The starting design was a 122-residue nanobody against a DinB-like domain-containing protein from unclassified Chloroflexota.

Target: MRTDDLHYDEDTAFTLADDAATIAAIVRRTPDEQLRAVKIGDWTAKEVIGHIADLAEIFAERVRRCAAEDRPALPGADQDVLHAERDNNDADPMALSKRLQAAHAEIVQLLQRTRVGDRVGVHAERGPVTAGWLGAYQSRHAHEHVTELQPHFPPR

Starting design: QVQLQESGGGLVQAGDSLRLSCTTSGSILRFDDFGWFRQAPGEEREFGASISGLYDTDYADSVKGRFTISRDNAKNTVYLQMNSLKAEDTAVYYCAANYYGFIPKRGEYAYWGQGTQVTVSS

A model of the two together, with the target as the first chain:
């Protein structure tokens, strides 16, 4: 599905919750040393998990502001600065999982309210976006990374 | 700072195949969609193909059925397999992408490689 065509529905909400639960299960069953050792390209699995949580919190904030404000200005995010300033490989993996779960739960909770998904924010680079589109964007982002992680950590 | 580096271009005969590579600096997982674009001399840059992190693909009509985009996240690389090449495929080919969370204007890419020349002779 093309980025411009993303929309938020019940399948999107399920995927946000399911991906957070999948990460929680991986973190619970996998020693921290292994999360730091498994590589996906240049990143460890733990760095990937932290990246998902970092973006989940950014998008939860964007959705929250759209829900609470009239056409809020949504600043851009600099992922390279965020990644360099975070040290996700040294973080507690349970804390990373909890941050991700809380952010996805907030997105789902906000967007199940009538008409919240249609509320507009104005992104610095893209211009007008809906809260629903923002939730769908994070859902695709998280799901892509979870899909990449799962083969490295099969269920037992 | 170079984020995307194309390789694999060259001179080939009409009907030949060629595979282009686009390698990211650092983790490919920082980028959402990748696109391959091309630009012939004196022409505007045109869309060729795109691939998402969920492996959804899209192709321009002029290359559909002949070109295949793919990705290998373990190698930080996106590929463009070009089959049944024609003289009109002669162009500089560019890889393009955006970071996740950086929400560019619709249909635009913020990061581009330097390009690799493909020349198809009759």
């Amino acid at each position: 599905m093309r980025t411009d065509d993303l929309h938020y529905d019940e399948d999107t909400a399920f995927t946000l919750a399911d991906d957070a639960a999948t990460i929680a299960a991986i973190v619970r069953r996998t020693p921290d040393e292994q999360l730091r050792a498994v590589k996906i390209g240049d990143w460890t699995a733990k760095e990937v998990i932290g990246h998902i949580a970092d973006l989940a919190e950014i998008f939860a904030e964007r959705v929250r502001r759209c829900a609470a404000e009239d056409r809020p200005a949504l600043p851009g995010a600099d992922q390279d600065v965020l990644h360099a300033e975070r040290d996700n490989n040294d973080a507690d993996p349970m804390a990373l999982s909890k941050r991700l779960q809380a952010a996805h739960a907030e997105i789902v909770q906000l967007l199940q309210r009538t008409r919240v998904g249609d509320r507009v924010g104005v992104h610095a680079e893209r211009g007008p976006v809906t809260a629903g589109w923002l939730g769908a964007y994070q859902s695709r982002h998280a799901h892509e990374h979870v899909t990449e992680l799962q083969p490295h950590f099969p269920p037992r | 700072q170079v984020q995307l580096q194309e390789s694999g271009g060259g001179l080939v005969q009409a009907g030949d195949s060629l595979r282009l590579s686009c390698t990211t600096s650092g983790s490919i997982l920082r980028f959402d969609d990748f696109g391959w674009f091309r630009q012939a001399p004196g022409e505007e840059r045109e869309f060729g193909a795109s691939i998402s992190g969920l492996y959804d693909t899209d192709y321009a009509d002029s290359v559909k059925g002949r070109f295949t985009i793919s990705r290998d996240n373990a190698k930080n690389t996106v590929y463009l397999q070009m089959n049944s090449l024609k003289a009109e495929d002669t162009a500089v080919y560019y890889c393009a992408a955006n970071y996740y969370g950086f929400i560019p204007k619709r249909g635009e890419y913020a990061y581009w490689g330097q390009g690799t020349q493909v020349t198809v002779s009759s």

Residues are numbered sequentially along each chain, not by an antibody scheme, and belong to the binder unless assigned to the target. In CDR1, S27, L29 and R30 gathered around target W43. CDR2 and the framework met the helix carrying target R140, E144 and E148. CDR3 laid Y100 against target Y137, H141 and H145, and I103 against target F59, H123, R126 and W133.

All structures and binding outcomes here were computed from models of the complex, not measured. Each round modified the best design so far and was compared with it, and only improvements were carried forward.

## Round 1

G53R/F102A/K105Y changed a CDR2 glycine whose backbone hydrogen-bonded to target E144, and two CDR3 residues beside target E125. Predicted binding was greatly reduced, and the binder could not be placed reliably. Arginine may have crowded a spot where the backbone closely approached the helix, although the edits were not tested separately.

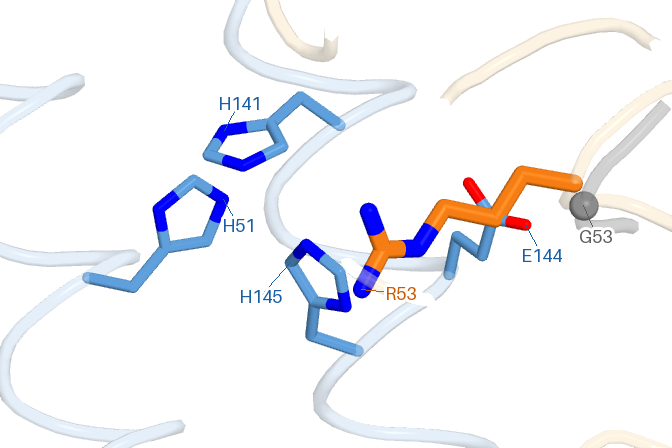
G53R laid onto the earlier pose near target H51, H141, E144 and H145, with the old side chain gray, the new one orange and target residues blue. In every panel, a dashed line is a polar contact in that particular model; the text goes by what most predictions agree on, which may be fewer bonds.

## Round 2

L29R/I103P replaced two hydrophobic contacts: L29 with target I40, W43 and H145, and I103 with the patch around target W133. Computed binding went down sharply, leaving no dependable pose. Arginine brings charge to a largely nonpolar site, while proline lacks the amide hydrogen that may have served the backbone pairing with target R126.

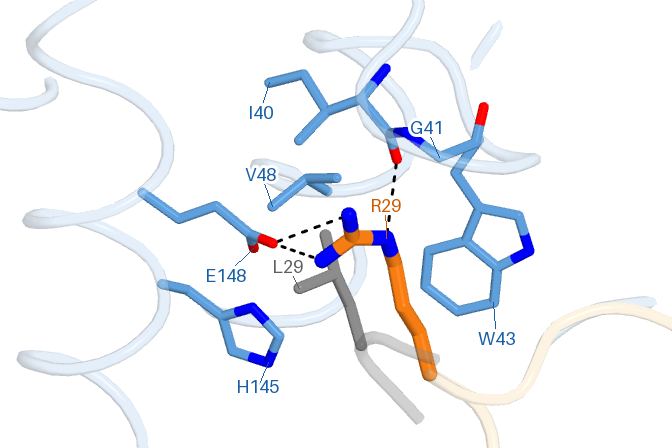
L29R among target I40, W43, V48 and H145.

## Round 3

F102L/P104Y altered F102, which rested on target E125, and P104, which grazed target E125 and R126. The pair was predicted to be neutral. L102 made only light contact, while Y104 lay against target E125 and formed a backbone hydrogen bond to target R126, so loss and gain may have balanced.

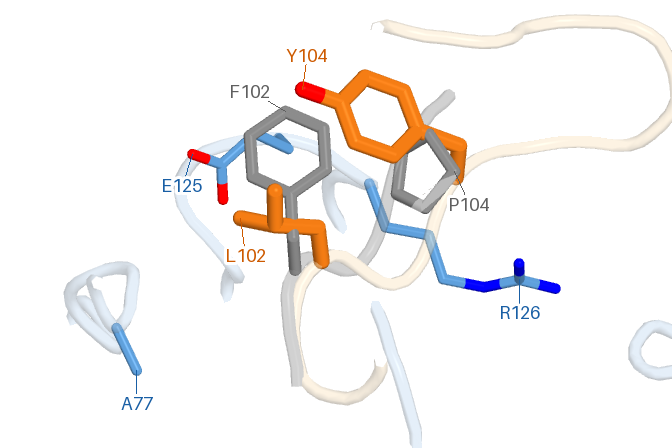
F102L/P104Y beside target A77, E125 and R126.

## Round 4

I103L/K105P involved the isoleucine on the target W133 patch and a lysine at the fringe of target E125 and R126. The modelled interaction became much stronger, and both edits were kept. L103 retained the backbone pairing with target R126 and exchanged target F59 for Y137. P105 settled against target E125, and R106 gained a salt bridge to target D5. Leucine may fit the patch better, and proline may stiffen the loop while removing a positive charge near target R126.

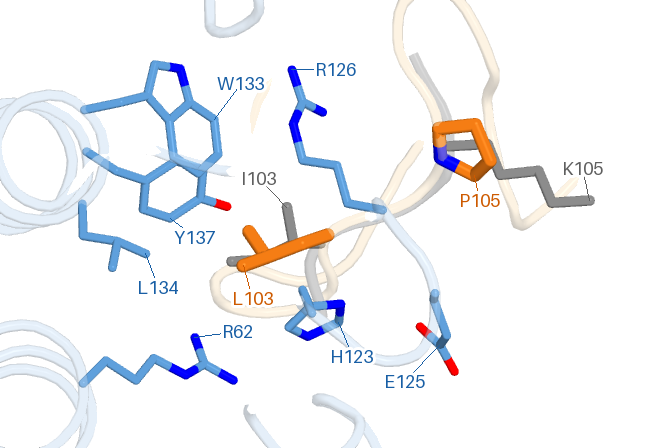
I103L/K105P with target H123, E125, R126, W133 and Y137.

## Round 5

L29F/Y100S enlarged the leucine beside target W43 and shortened the tyrosine that contacted target H141 and H145 and hydrogen-bonded to target E144. Predicted binding fell steeply, and the model gave no trustworthy placement. Phenylalanine may have been too bulky, or serine a poor substitute for the ring.

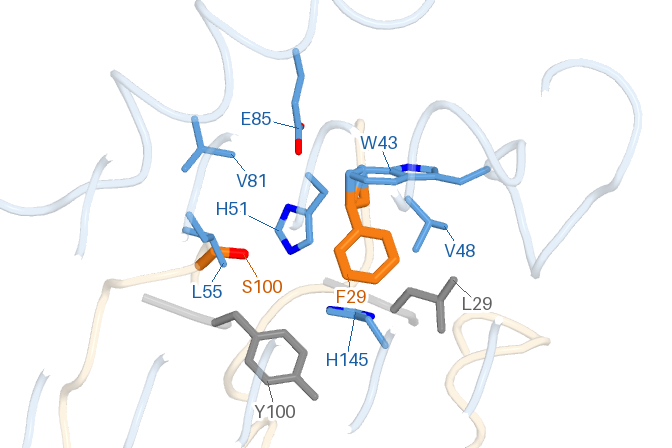
Y100S/L29F near target W43, H51, L55 and H145.

## Round 6

L54I/Y99F/Y100A changed L54, against target E144 and T147; Y99, just reaching target Y137; and Y100, against target H141 and H145. Predicted binding was unchanged. A100 only brushed the target, but F99 met target Q79 and H83, and the L29 backbone bonded to target H51. This rearrangement apparently compensated for the missing tyrosine ring at 100.

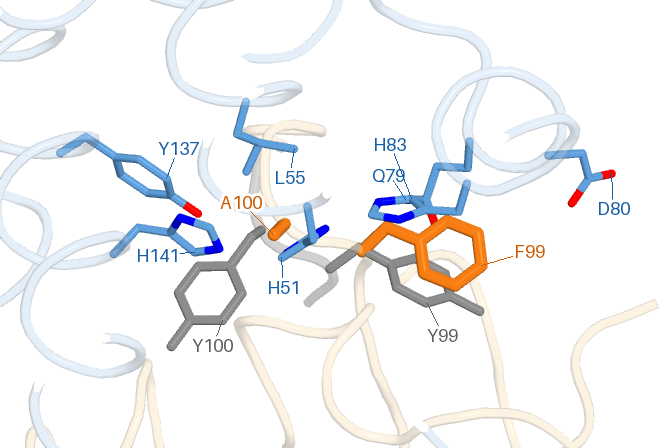
Y100A/Y99F among target H51, L55, Q79, H83 and H141.

## Round 7

Y55N/Y100L replaced a CDR2 tyrosine with slight contact to target E148, along with the tyrosine bonded to target E144. The combination was predicted to be strongly deleterious. N55 made no lasting contact, L100 touched target Y137 and H141, and R106 lost its bonds to target D4 and D5. Leucine perhaps gave up the hydroxyl bond without freeing enough space for a compensating shift.

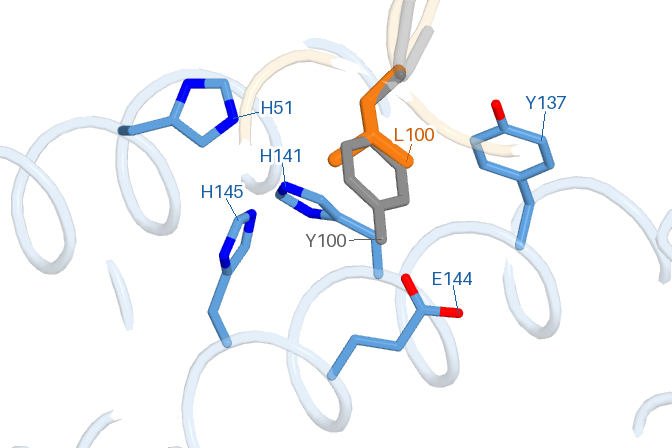
Y100L near target H51, Y137, H141, E144 and H145.

## Round 8

D56Y/G101D/L103K altered D56, against target R2; G101, whose backbone bonded to target Y137; and L103, on the target W133 patch. Computed binding went down markedly. Y56 touched target M1 and D101 formed a salt bridge with target R62, but K103 left the patch for target T3. The new ion pair probably could not repay the lost hydrophobic contact.

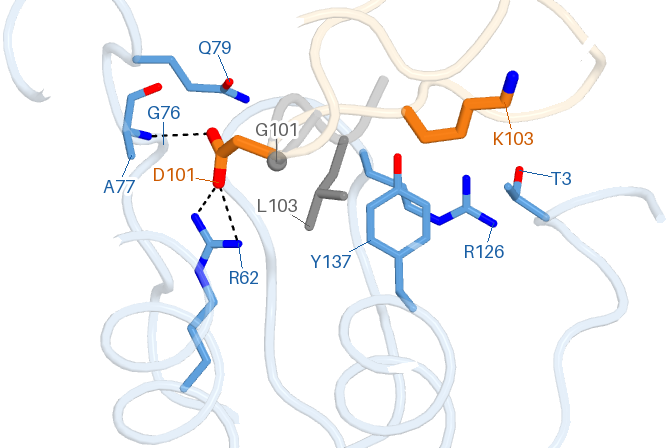
L103K/G101D with target T3, R62, A77, Q79 and R126.

## Round 9

R30N/G107A/Y109P changed R30, lying against target W43 and E85; G107, backbone-bonded to target D4; and Y109, touching target M1. The modelled interaction was far weaker and the pose uncertain. Asparagine lacks arginine's reach, and the other two edits restrict the CDR3 backbone, but the cause could not be assigned.

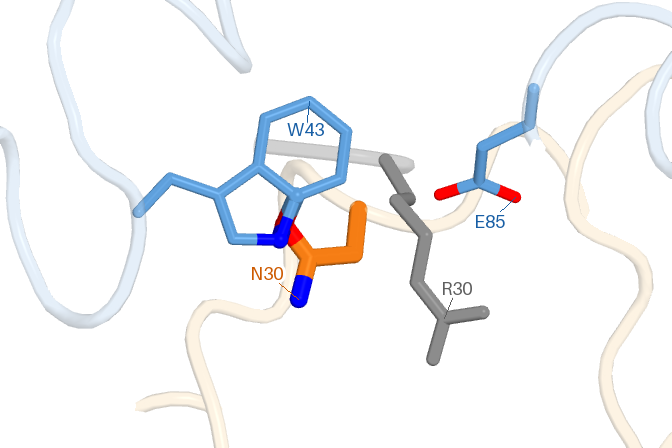
R30N beside target W43 and E85.

## Round 10

S52E/Y100A lengthened a CDR2 serine loosely adjoining target R2, R140 and E144, and removed the ring beside target H141 and H145. Predicted binding improved, and both edits were carried forward. E52 formed a salt bridge with target R2 and hydrogen bonds to target T3. A100 made light contacts, and the L29 backbone again bonded to target H51. Since Y100A also appeared in the neutral round 6, glutamate plausibly contributed, although the accompanying edits differed.

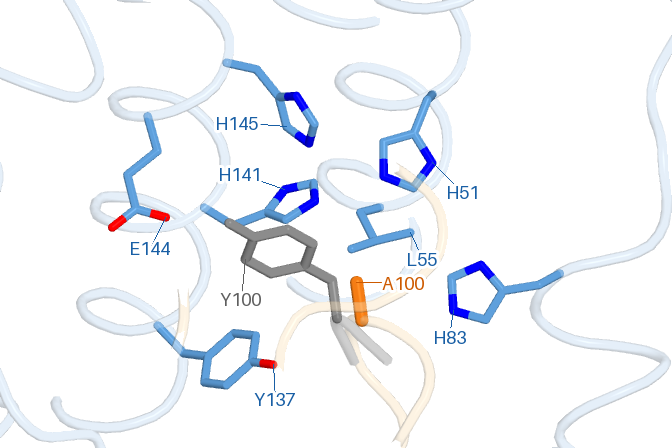
Y100A among target H51, L55, Y137, H141 and H145.

## Round 11

E52F/A100Y replaced the glutamate bonded to target R2 and T3 and returned tyrosine to the lightly contacting position 100. Computed binding went down. Y100 regained its hydrogen bond to target E144, while F52 leaned on target T3 without the salt bridge. The target's polar N-terminus likely suited a carboxylate better than a ring.

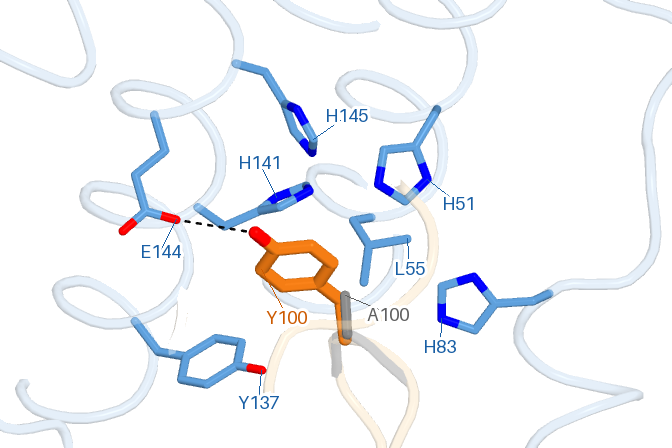
A100Y near target L55, H83, Y137, H141 and E144.

## Round 12

S27N/S50G/A100S changed S27, against target W43; S50, skimming target R2; and A100, loosely surrounded by target H51, L55 and neighbours. These edits were predicted to be deleterious. N27 touched target D42 and W43, G50 had no persistent contact, and S100 met target L55. A hydroxyl beside leucine may be unfavorable, but the contacts offered no clear explanation.

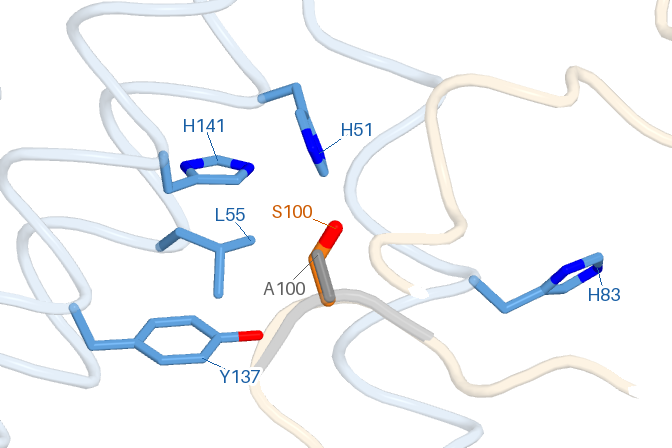
A100S with target H51, L55, H83, Y137 and H141.

## Round 13

G26E/P104D placed acids at G26, marginally touching target D42, and P104, backbone-bonded to target R126. The modelled interaction stayed about as strong. E26 did not engage the target, and D104 only grazed target E125 and R126. Both positions were probably exposed enough to tolerate charge.

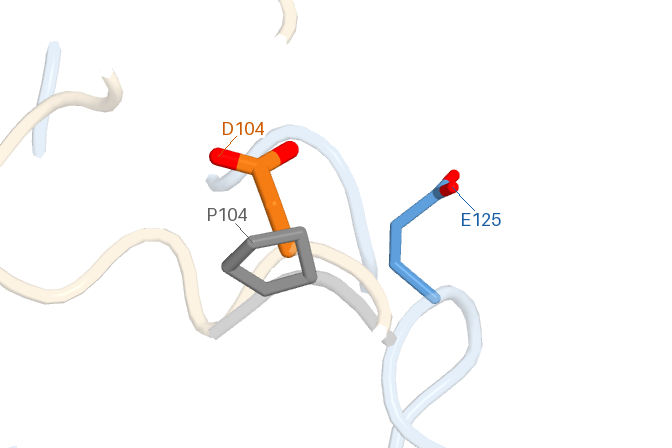
P104D beside target E125.

## Round 14

D32G/F102M/L103I altered D32, hydrogen-bonded to target Y137; F102, against target Q79 and E125; and L103, spanning target F59, H123, R126, W133 and Y137. Predicted binding was substantially reduced. G32 lost contact, M102 kept only target E125, and I103 no longer reached target F59 or Y137. This fitted the preference for leucine suggested by round 4, though all three positions lost contacts.

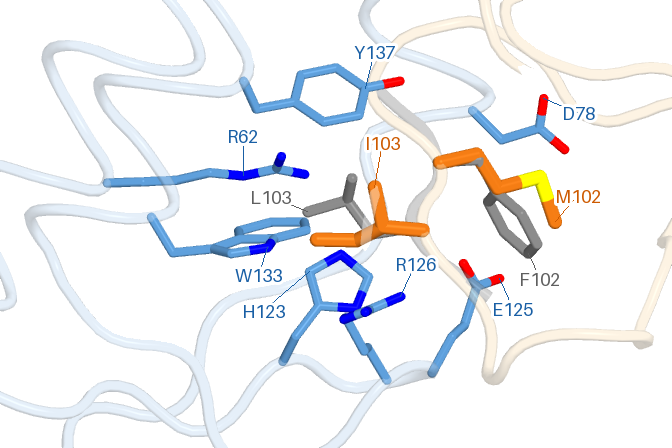
L103I/F102M near target H123, E125, R126, W133 and Y137.

## Round 15

S50Q/D56W enlarged S50, at the edge of target R2, and D56, which bonded to target M1 and R2 but sat near the like-charged target E144. Computed binding held level. Q50 found no stable partner, W56 covered target M1 and R2, and E52 lost its salt bridge. Added packing and relief of repulsion may have offset the lost polar bonds.

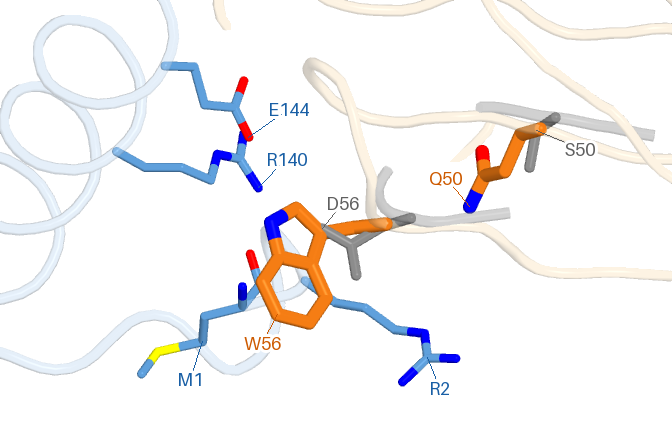
D56W/S50Q with target M1, R2, R140 and E144.

## Round 16

S27E/L29V changed two residues on target W43, of which L29 also reached target I40, H51 and H145. The modelled interaction weakened greatly. Both new side chains made only glancing contact with target W43. Valine was probably too short to fill the leucine's site, and glutamate may have been disfavored near target D42.

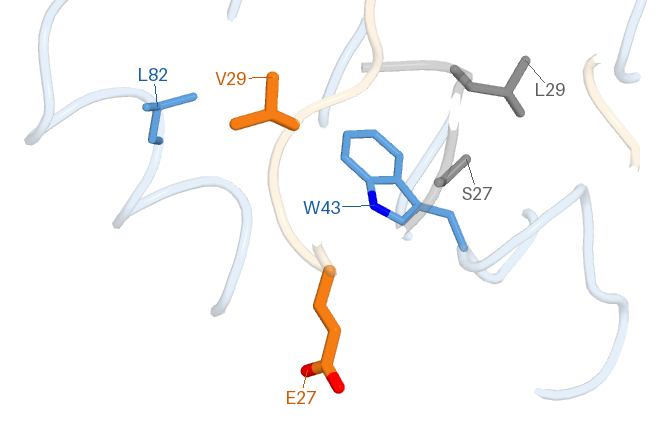
L29V/S27E near target W43 and L82, with the old binder laid onto the new pose.

## Round 17

Y55W/G101L added bulk at Y55, lightly touching target E144 and T147, and G101, backbone-bonded to target R62 and Y137. A large drop in predicted binding followed. W55 remained peripheral. L101 contacted target L55, I58, F59 and Q79, but both of glycine's hydrogen bonds disappeared, as did the L29 bond to target H51. The added side chain likely displaced the loop.

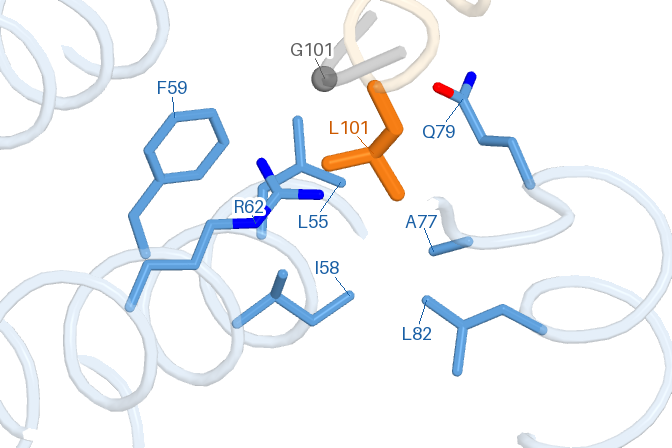
G101L among target L55, I58, F59, R62 and Q79.

## Round 18

P104L/E108Q/Y109F replaced the proline backbone-bonded to target R126 and two CDR3 residues without consistent target contact. The set was predicted to be beneficial and was kept. L104 preserved the bond and added contact with target E125, and A100 settled against target L55, although E52 lost its salt bridge. Q108 and F109 stayed off the interface. Leucine packing is a plausible reason, but indirect effects on the loop could not be excluded.

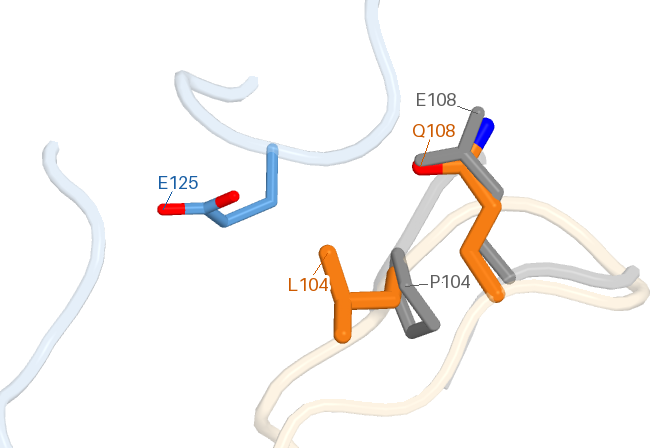
P104L/E108Q with target E125.

## The resulting design

The best design overall came from round 18 and carried S52E/Y100A/I103L/P104L/K105P/E108Q/Y109F. Its interface was modelled with confidence, and its predicted binding was greatly improved over the start.

Final design: QVQLQESGGGLVQAGDSLRLSCTTSGSILRFDDFGWFRQAPGEEREFGASIEGLYDTDYADSVKGRFTISRDNAKNTVYLQMNSLKAEDTAVYYCAANYAGFLLPRGQFAYWGQGTQVTVSS

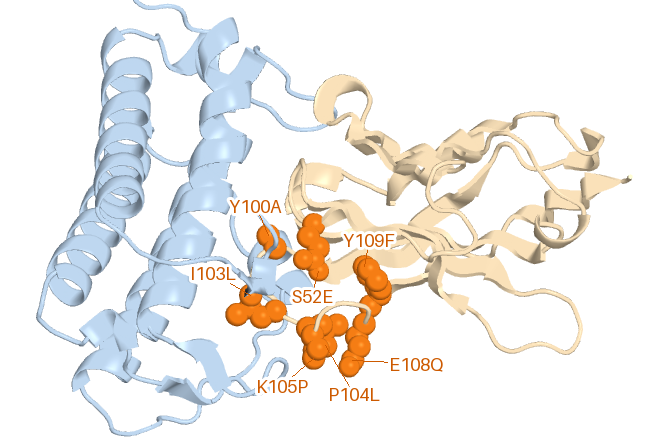
The final complex, with the target pale blue, the binder pale orange and side chains that differ from the start as orange spheres.

## What the target favors

Because edits always came in groups, preferences at single positions remain inferences. The predictions favored two leucine anchors: L29 against target I40, W43 and H145, and L103 across target F59, H123, R126, W133 and Y137. Between them, they favored alanine at 100, beside target L55, and glycine at 101, whose backbone bonded to target R62. L104 and P105 suited the target loop at E125 and R126, though position 104 tolerated varied side chains.

Polar contacts completed the modelled interface. E52, D56 and D58 engaged target R2 and T3, with position 56 also accepting tryptophan. D32 bonded to target Y137, and framework N73 and N76 to target E148 and D42.

The predictions argued against charging or resizing either leucine anchor, proline at 103, larger residues at G53 or G101, and shortening R30 beside target W43. Extra contacts did not raise predicted binding when they came at the expense of an anchor or the backbone hydrogen bonds of G101.